Substitutions in a nanobody against an HPt domain-containing protein

The target is an HPt domain-containing protein from Nitrosopumilales.

Target sequence: MSNEFLKVATAEINDEISTISNILSACHTPLDVSANASKIQKSTHKIKGLAPMMGKEELGALSSMLDSLLKKITDETITDEIFESLIISVDAMKKSMTQSDINLNEIKQKIFQISSTFI

Starting nanobody, numbered sequentially along the chain: EVQLVESGGRLVRTGGSLRLSCAASGFTFSINAMGWFRQAPGKEREVVAAISGSGSDTWHADFVKGRFTISRDNAKNTVYLQMNSLKPEDTAVYYCAALVKLPSGGFTDYWGQGTQVTVSS

The two are predicted to dock like this:
Amino acid sequence: MSNEFLKVATAEINDEISTISNILSACHTPLDVSANASKIQKSTHKIKGLAPMMGKEELGALSSMLDSLLKKITDETITDEIFESLIISVDAMKKSMTQSDINLNEIKQKIFQISSTFI
Amino acid sequence: EVQLVESGGRLVRTGGSLRLSCAASGFTFSINAMGWFRQAPGKEREVVAAISGSGSDTWHADFVKGRFTISRDNAKNTVYLQMNSLKPEDTAVYYCAALVKLPSGGFTDYWGQGTQVTVSS
Repeated sequence: MSNEFLKVATAEINDEISTISNILSACHTPLDVSANASKIQKSTHKIKGLAPMMGKEELGALSSMLDSLLKKITDETITDEIFESLIISVDAMKKSMTQSDINLNEIKQKIFQISSTFI
Repeated sequence: EVQLVESGGRLVRTGGSLRLSCAASGFTFSINAMGWFRQAPGKEREVVAAISGSGSDTWHADFVKGRFTISRDNAKNTVYLQMNSLKPEDTAVYYCAALVKLPSGGFTDYWGQGTQVTVSS
């Protein structure tokens, strides 16, 4: 069944996920990531607002947690672990758009632990 | 049965302000997301803003950059779009839409007829 509202909103979310993916693929070091964190955060901010309206609660929750983390790491020295976790998160975001019952608990717990080290 | 009726579109000068309204009936308004879309001549329809059923979550497209604000009044079954700092590129037909969750777990949408906004230089 075609649903123009849902189709347009889905396209917006997918465009934002692709933006994040493209930025991260151009990063080679953790410093590159922190230097681009505000650009990535702009996209996570949009996804966190739109995803819950479409019933994508897990994507919304992950996007909200990433949005908060990206604010904290802007222009900070970060680790390879944080860089890797962002890459894993983008893959999870992509999967969440094609799998209706995806479980994001593992990556959400990892992002929560990382975020709690920045107070 | 389901009806969405937009109002408030008119001609305004660049830099002006306008508030669009959309009156809804025929469904349970307070549990369904609402959105504003626009279609300029020769362009595809695009989402401008969206708001959750409770009103607690909102989303706005980048091209409105804090100039437009979606809101809702569930007591009046009405959604609004406050449009400030209007530019000629905001000229479009603006549509109200509802994203209604089906008992089966999917969604369907309903659309108003649109209201014309024209921003003159």

All structures and outcomes here are computed predictions, not measurements, and real binding may differ.

Step 1 makes the substitutions Ala50Tyr/Ser54Asp/Trp59Met in the binder, and predicted binding improves. In CDR2, the small Ala50 touches only target Phe5 and Met53. Tyrosine keeps both, reaches target Ala9 and Leu50, and hydrogen bonds to the Ala9 backbone and to Glu12. Binder Met59 lies against target Lys46 and Leu50 as tryptophan did, but gives up Glu12. Binder Ser52 now meets target Met53, while binder position 54 has no lasting contact before or after.

Tyrosine looks well suited to a hydrophobic patch with a polar edge, but the three substitutions arrive together, so none can take sole credit. All are carried forward into the parent sequence, the best design so far, on which the next step builds.

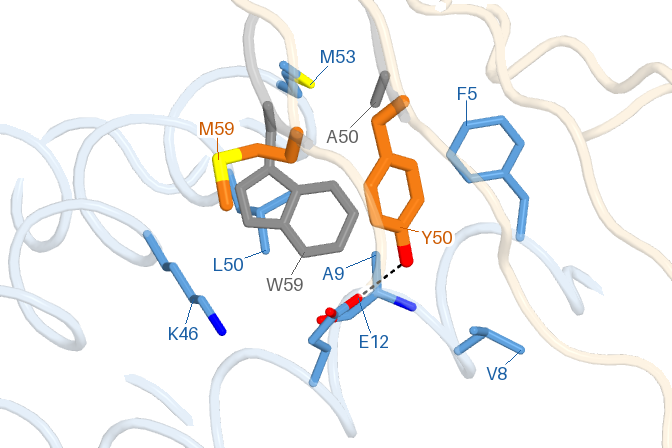
Ala50Tyr/Trp59Met near target Phe5, Ala9, Glu12, Lys46, Leu50 and Met53, with old side chains gray, new ones orange and target residues blue. Only one of the repeated predictions is pictured each time, with dashes for its possible hydrogen bonds; the description keeps to bonds found in a majority of the models.

Step 2 tries Tyr50Trp. With it included, the binder is expected to fall far behind the parent sequence. Tryptophan rests on target Phe5, Glu12 and Leu50, but loses Ala9, Met53 and the tyrosine's hydrogen bonds. Binder Phe107 also loses its backbone hydrogen bond to target Asn3, although binder Asp109 gains one to the backbone of target Leu6. Aromatic bulk alone seems insufficient here, and tyrosine's shape and hydroxyl probably matter.

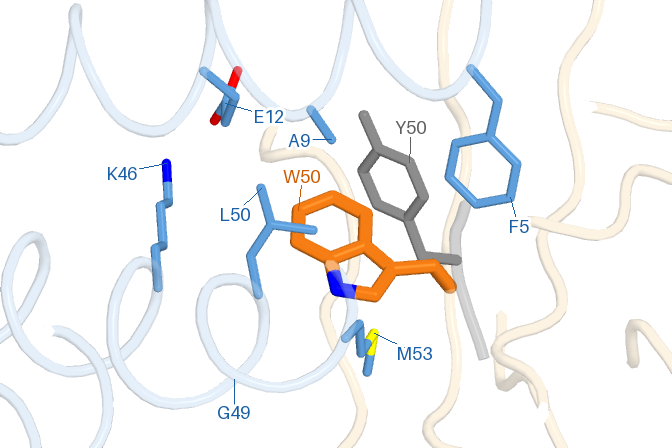
Tyr50Trp beside target Phe5, Ala9, Glu12, Leu50 and Met53.

Step 3 changes the binder by Gly35Arg/Tyr50His/Phe107Met. The predicted outcome is a steep decline. The variant cannot be placed reliably on the target, so only the old contacts guide us. Binder Gly35 sits at the edge of target Phe5, an awkward place for a long, charged arginine. Histidine has less reach than tyrosine, and methionine replaces a CDR3 ring lying on target Met54 and Gly55. Any of these could contribute.

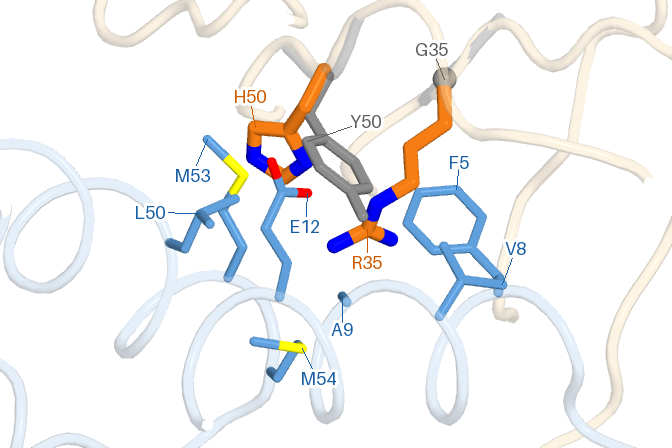
Gly35Arg/Tyr50His overlaid on the parent's pose, near target Phe5, Ala9, Glu12 and Met53.

In step 4, Thr28Ile is modelled as unfavorable for binding. Neither threonine nor isoleucine at this CDR1 position makes a consistent contact with the target, so the contacts do not explain the loss.

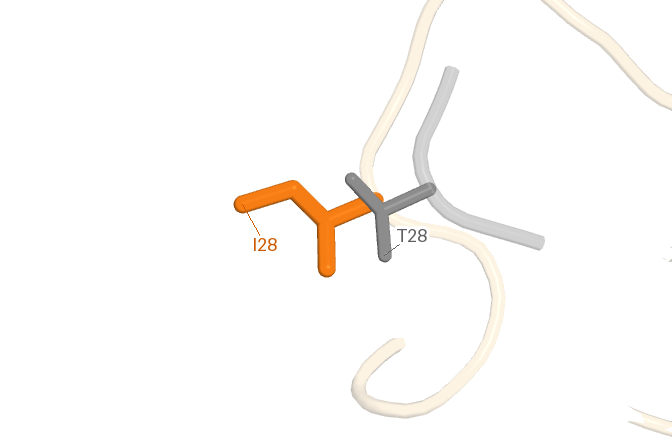
Thr28Ile in the binder, with no target residue close enough to draw.

For step 5, Asp109Gln, the computed verdict is much weaker binding. In CDR3, Asp109 sits against target Asn3 and Phe5 and hydrogen bonds to the backbone of Glu4 and Phe5, where a target helix begins. The first turn of a helix exposes backbone NH groups and a partial positive charge, both attractive to a carboxylate. Glutamine is neutral and longer, which may be why the variant has no dependable binding geometry.

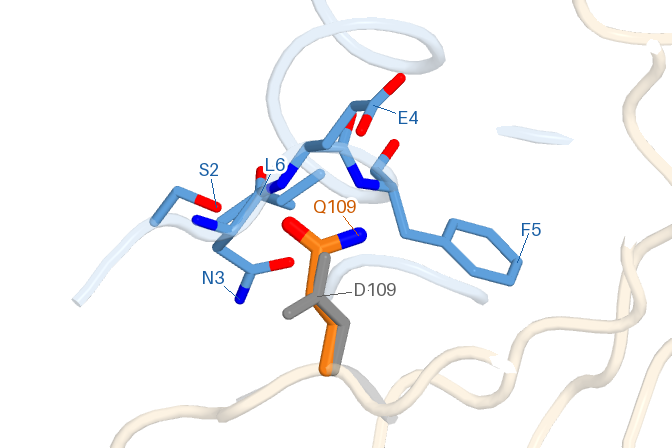
Asp109Gln overlaid on the parent's pose, beside target Asn3, Glu4 and Phe5.

After Tyr50Ala/Met59Trp/Phe107Leu in step 6, predicted binding is greatly reduced, and no convincing complex emerges. Two substitutions restore starting residues, giving up the tyrosine's reach to target Ala9, Glu12 and Leu50. The starting design does dock with those residues, which casts suspicion on losing the ring of binder Phe107. However, the variant also carries Ser54Asp, so even that comparison does not isolate the leucine.

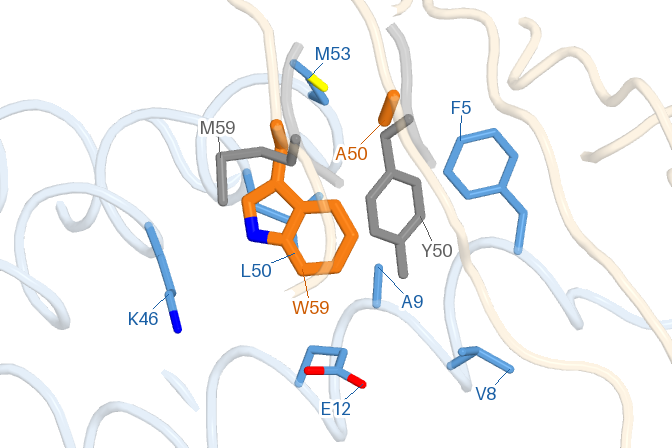
Tyr50Ala/Met59Trp with target Phe5, Glu12, Lys46, Leu50 and Met53.

Step 7 introduces Gly35Tyr, and a binder carrying it is expected to underperform the parent sequence by a wide margin. Glycine at this CDR1 position only grazes target Phe5, and the tyrosine variant's placement is uncertain. A faint contact need not mean spare room: the absence of a side chain may be what leaves space for the target's ring.

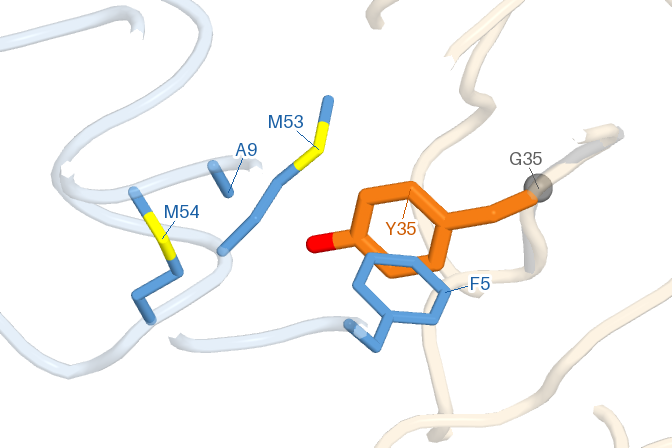
Gly35Tyr overlaid on the parent's pose, near target Phe5, Ala9, Met53 and Met54.

The change in step 8 is Gly35Phe, and the result is a large drop in predicted binding. Again there is no trustworthy bound arrangement. Phenylalanine lacks tyrosine's hydroxyl and also fares badly, so crowding beside target Phe5 is a likelier explanation than burial of a polar group.

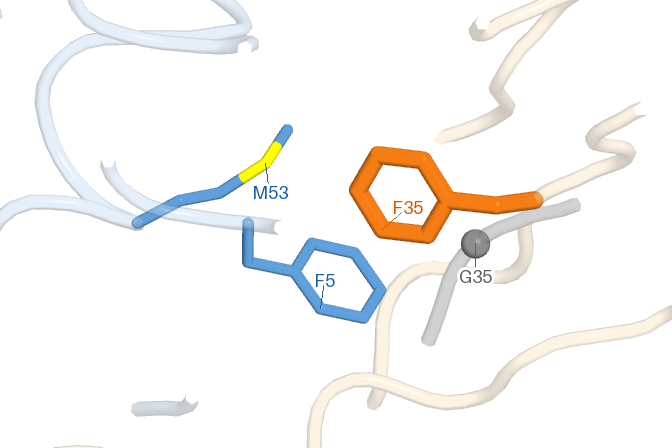
Gly35Phe with target Phe5 and Met53.

In step 9, Ala33Met/Tyr50Ala/Met59Trp is computed to be strongly unfavorable. Binder Ala33 lies against target Met53, where a long methionine might not fit, and the tyrosine's hydrogen bonding group is removed again. With no reliable complex to inspect, and the same two reversions as in step 6, the methionine's own effect remains unknown.

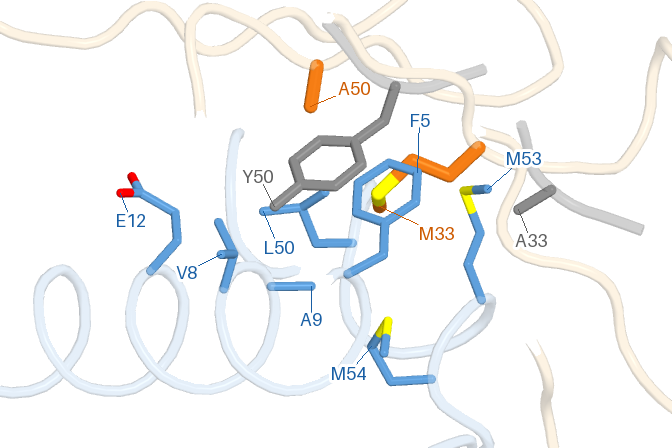
Ala33Met/Tyr50Ala near target Phe5, Ala9, Leu50, Met53 and Met54.

For step 10, Ser52Pro/Phe107Trp/Thr108Glu, the modelled verdict is much worse binding. In the parent sequence, Ser52 touches target Met53, Phe107 covers target Met54 and Gly55, and Thr108 brushes target Asn3. Proline could distort CDR2, tryptophan could be too large, and glutamate adds charge at the rim. The variant finds no clear placement, and these possibilities cannot be separated.

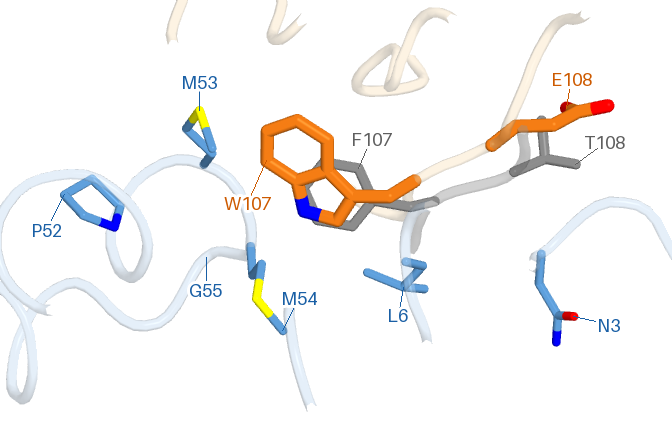
Phe107Trp/Thr108Glu beside target Asn3, Leu6, Met54 and Gly55.

After Met34Trp in step 11, binding to the target is predicted to improve. This CDR1 residue hardly reaches target Phe5 in either form, and the differences appear elsewhere. Binder Ala33 gains packing with target Phe5, binder Arg45 with target Glu4, and binder Phe107 with target Leu6, while binder Tyr50 loses its hydrogen bond to the backbone of target Ala9. Position 34 usually points into a nanobody's core, so the larger residue may act indirectly by adjusting the binding surface. Met34Trp joins the parent sequence.

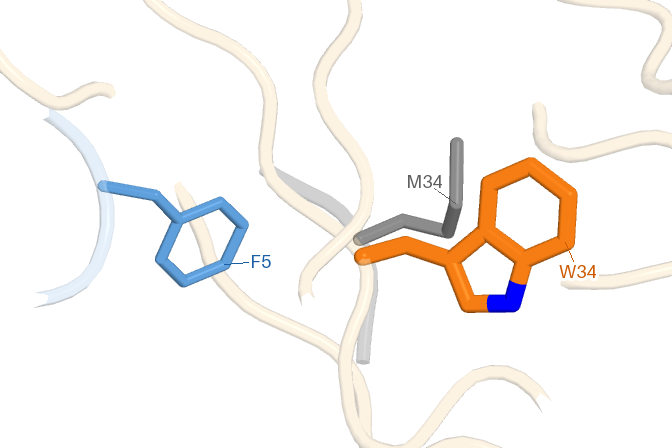
Met34Trp with target Phe5.

Step 12 brings in Thr58Met/Leu99Ser/Asp109Tyr. With these present, the binder is expected to trail the new parent sequence badly. Binder Leu99 nestles among target Phe5, Leu6 and Met54, a hydrophobic group poorly suited to a small polar serine. Tyrosine removes the carboxylate at the start of the target helix, echoing step 5, while binder Thr58 has no stable contact to lose. The CDR3 substitutions are the likelier causes, though the variant's pose is too uncertain to check.

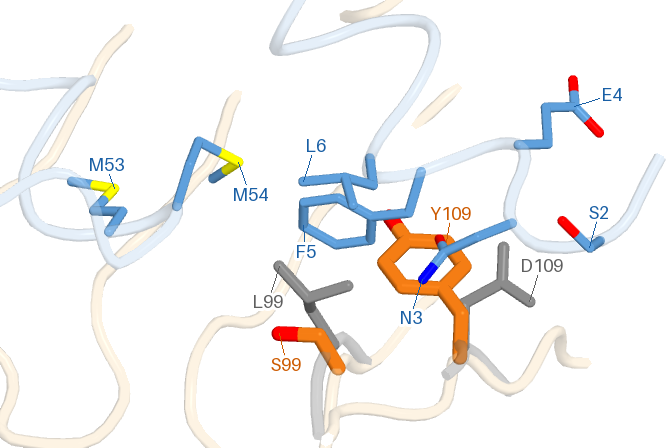
Leu99Ser/Asp109Tyr overlaid on the parent's pose, near target Asn3, Glu4, Phe5, Leu6 and Met54.

Step 13 applies Thr28Ile to the current parent sequence, and the outcome is essentially no change in predicted binding. Neither residue engages the target. The substitution was unfavorable in step 4, so its effect may depend on the surrounding sequence or reflect variation between predictions. It is not kept.

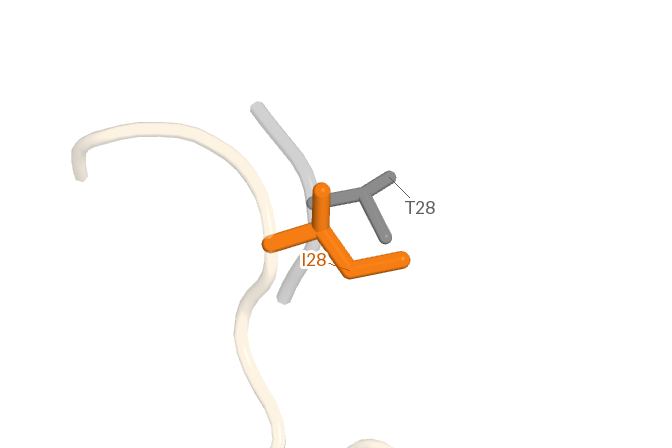
Thr28Ile in the binder, with no target residue within drawing range.

In step 14, Gly35Ser/Ile51Leu/Phe107Pro is predicted to be unfavorable. Binder Ser35 packs against target Phe5 and binder Tyr50 adds packing with target Glu12, while binder position 51 still only skims target Met53. Proline, however, loses the backbone hydrogen bond that Phe107 makes to target Asn3, along with its close packing on target Leu6 and Met54. Proline has neither a backbone NH nor an aromatic ring, and those losses plausibly outweigh the gains. The complex still forms in the prediction, suggesting that position 35 accommodates serine more easily than a ring.

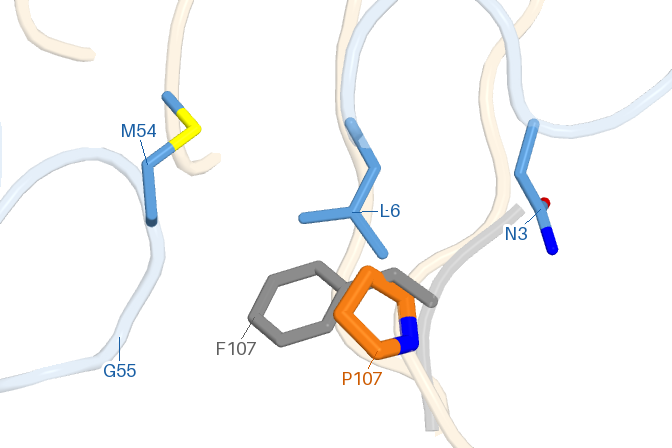
Phe107Pro beside target Asn3, Leu6, Met54 and Gly55.

For step 15, Thr58Tyr/Leu99Phe/Asp109Thr, the computed verdict is far poorer binding, with no well-defined complex. Phenylalanine keeps binder position 99 hydrophobic but may crowd target Phe5, Leu6 and Met54. Threonine can hydrogen bond but offers the target helix no negative charge. Every variant lacking binder Asp109 fares much worse, although only step 5 tests that position alone.

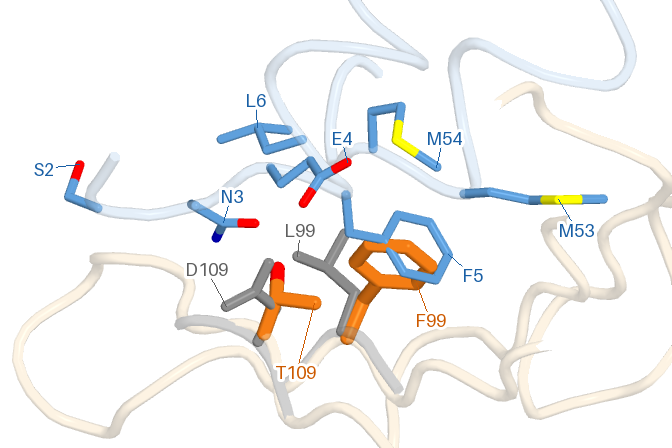
Leu99Phe/Asp109Thr overlaid on the parent's pose, near target Asn3, Glu4, Phe5, Leu6 and Met54.

After Phe29Asp in step 16, predicted binding is about the same. Exchanging a ring for a charge is chemically drastic, but neither residue at this CDR1 position holds a contact with the target. The result does not establish whether the nanobody would fold equally well, and the parent sequence keeps Phe29.

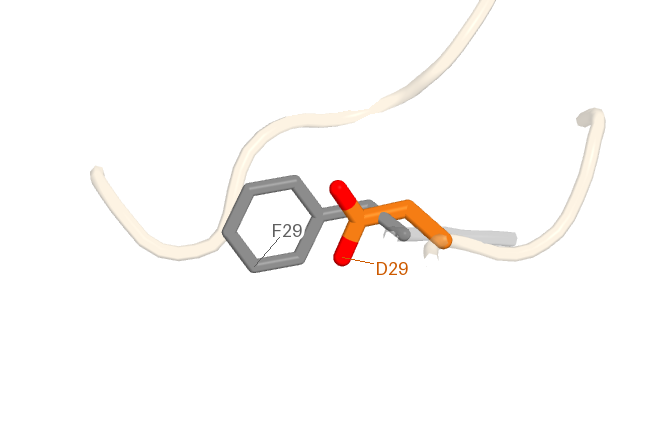
Phe29Asp in the binder, with no target residue near enough to show.

The best design overall is the one from step 11, carrying Met34Trp/Ala50Tyr/Ser54Asp/Trp59Met. It is predicted to bind far better than the starting nanobody, and its interface is modelled with moderate confidence.

Final sequence: EVQLVESGGRLVRTGGSLRLSCAASGFTFSINAWGWFRQAPGKEREVVAYISGDGSDTMHADFVKGRFTISRDNAKNTVYLQMNSLKPEDTAVYYCAALVKLPSGGFTDYWGQGTQVTVSS

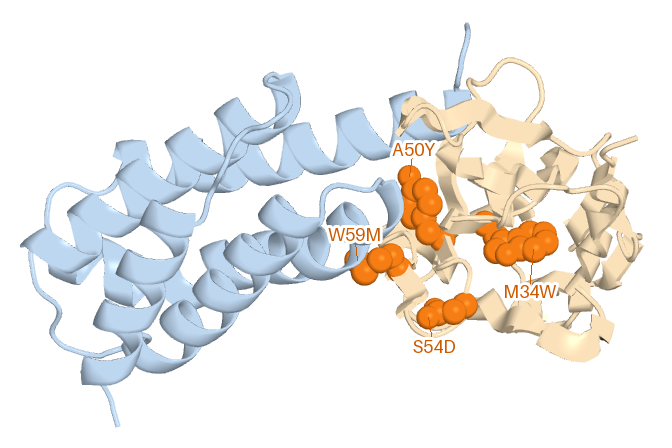
The whole final complex, with the target pale blue, the binder pale orange and the side chains that differ from the start as orange spheres.

Against this target, the predictions favor a binder that surrounds target Phe5 with hydrophobic side chains while leaving it room. Binder Ala33, Phe37, Tyr50, Ala97, Leu99 and Trp111 provide that lining, with glycine at position 35. Tyrosine is the preferred residue tried at binder position 50, spanning target Phe5, Ala9, Leu50 and Met53 and hydrogen bonding to Glu12. Binder Leu99 and Phe107 cover target Leu6 and Met54, and tryptophan at binder position 34 appears to help indirectly.

Around this center, the favored polar contacts are a short, negatively charged binder Asp109 at the start of the target helix, a backbone hydrogen bond from binder Phe107 to target Asn3, and salt bridges from binder Arg45 and Asp62 to target Glu4 and Lys46, although no step tests those bridges. The predictions argue against bulky residues at binder position 35, tryptophan at 50 and replacement of Asp109. Replacing binder Leu99 or Phe107 also looks risky, though that evidence comes only from combined substitutions, and the substitutions tried at binder positions 28 and 29 offer no predicted gain.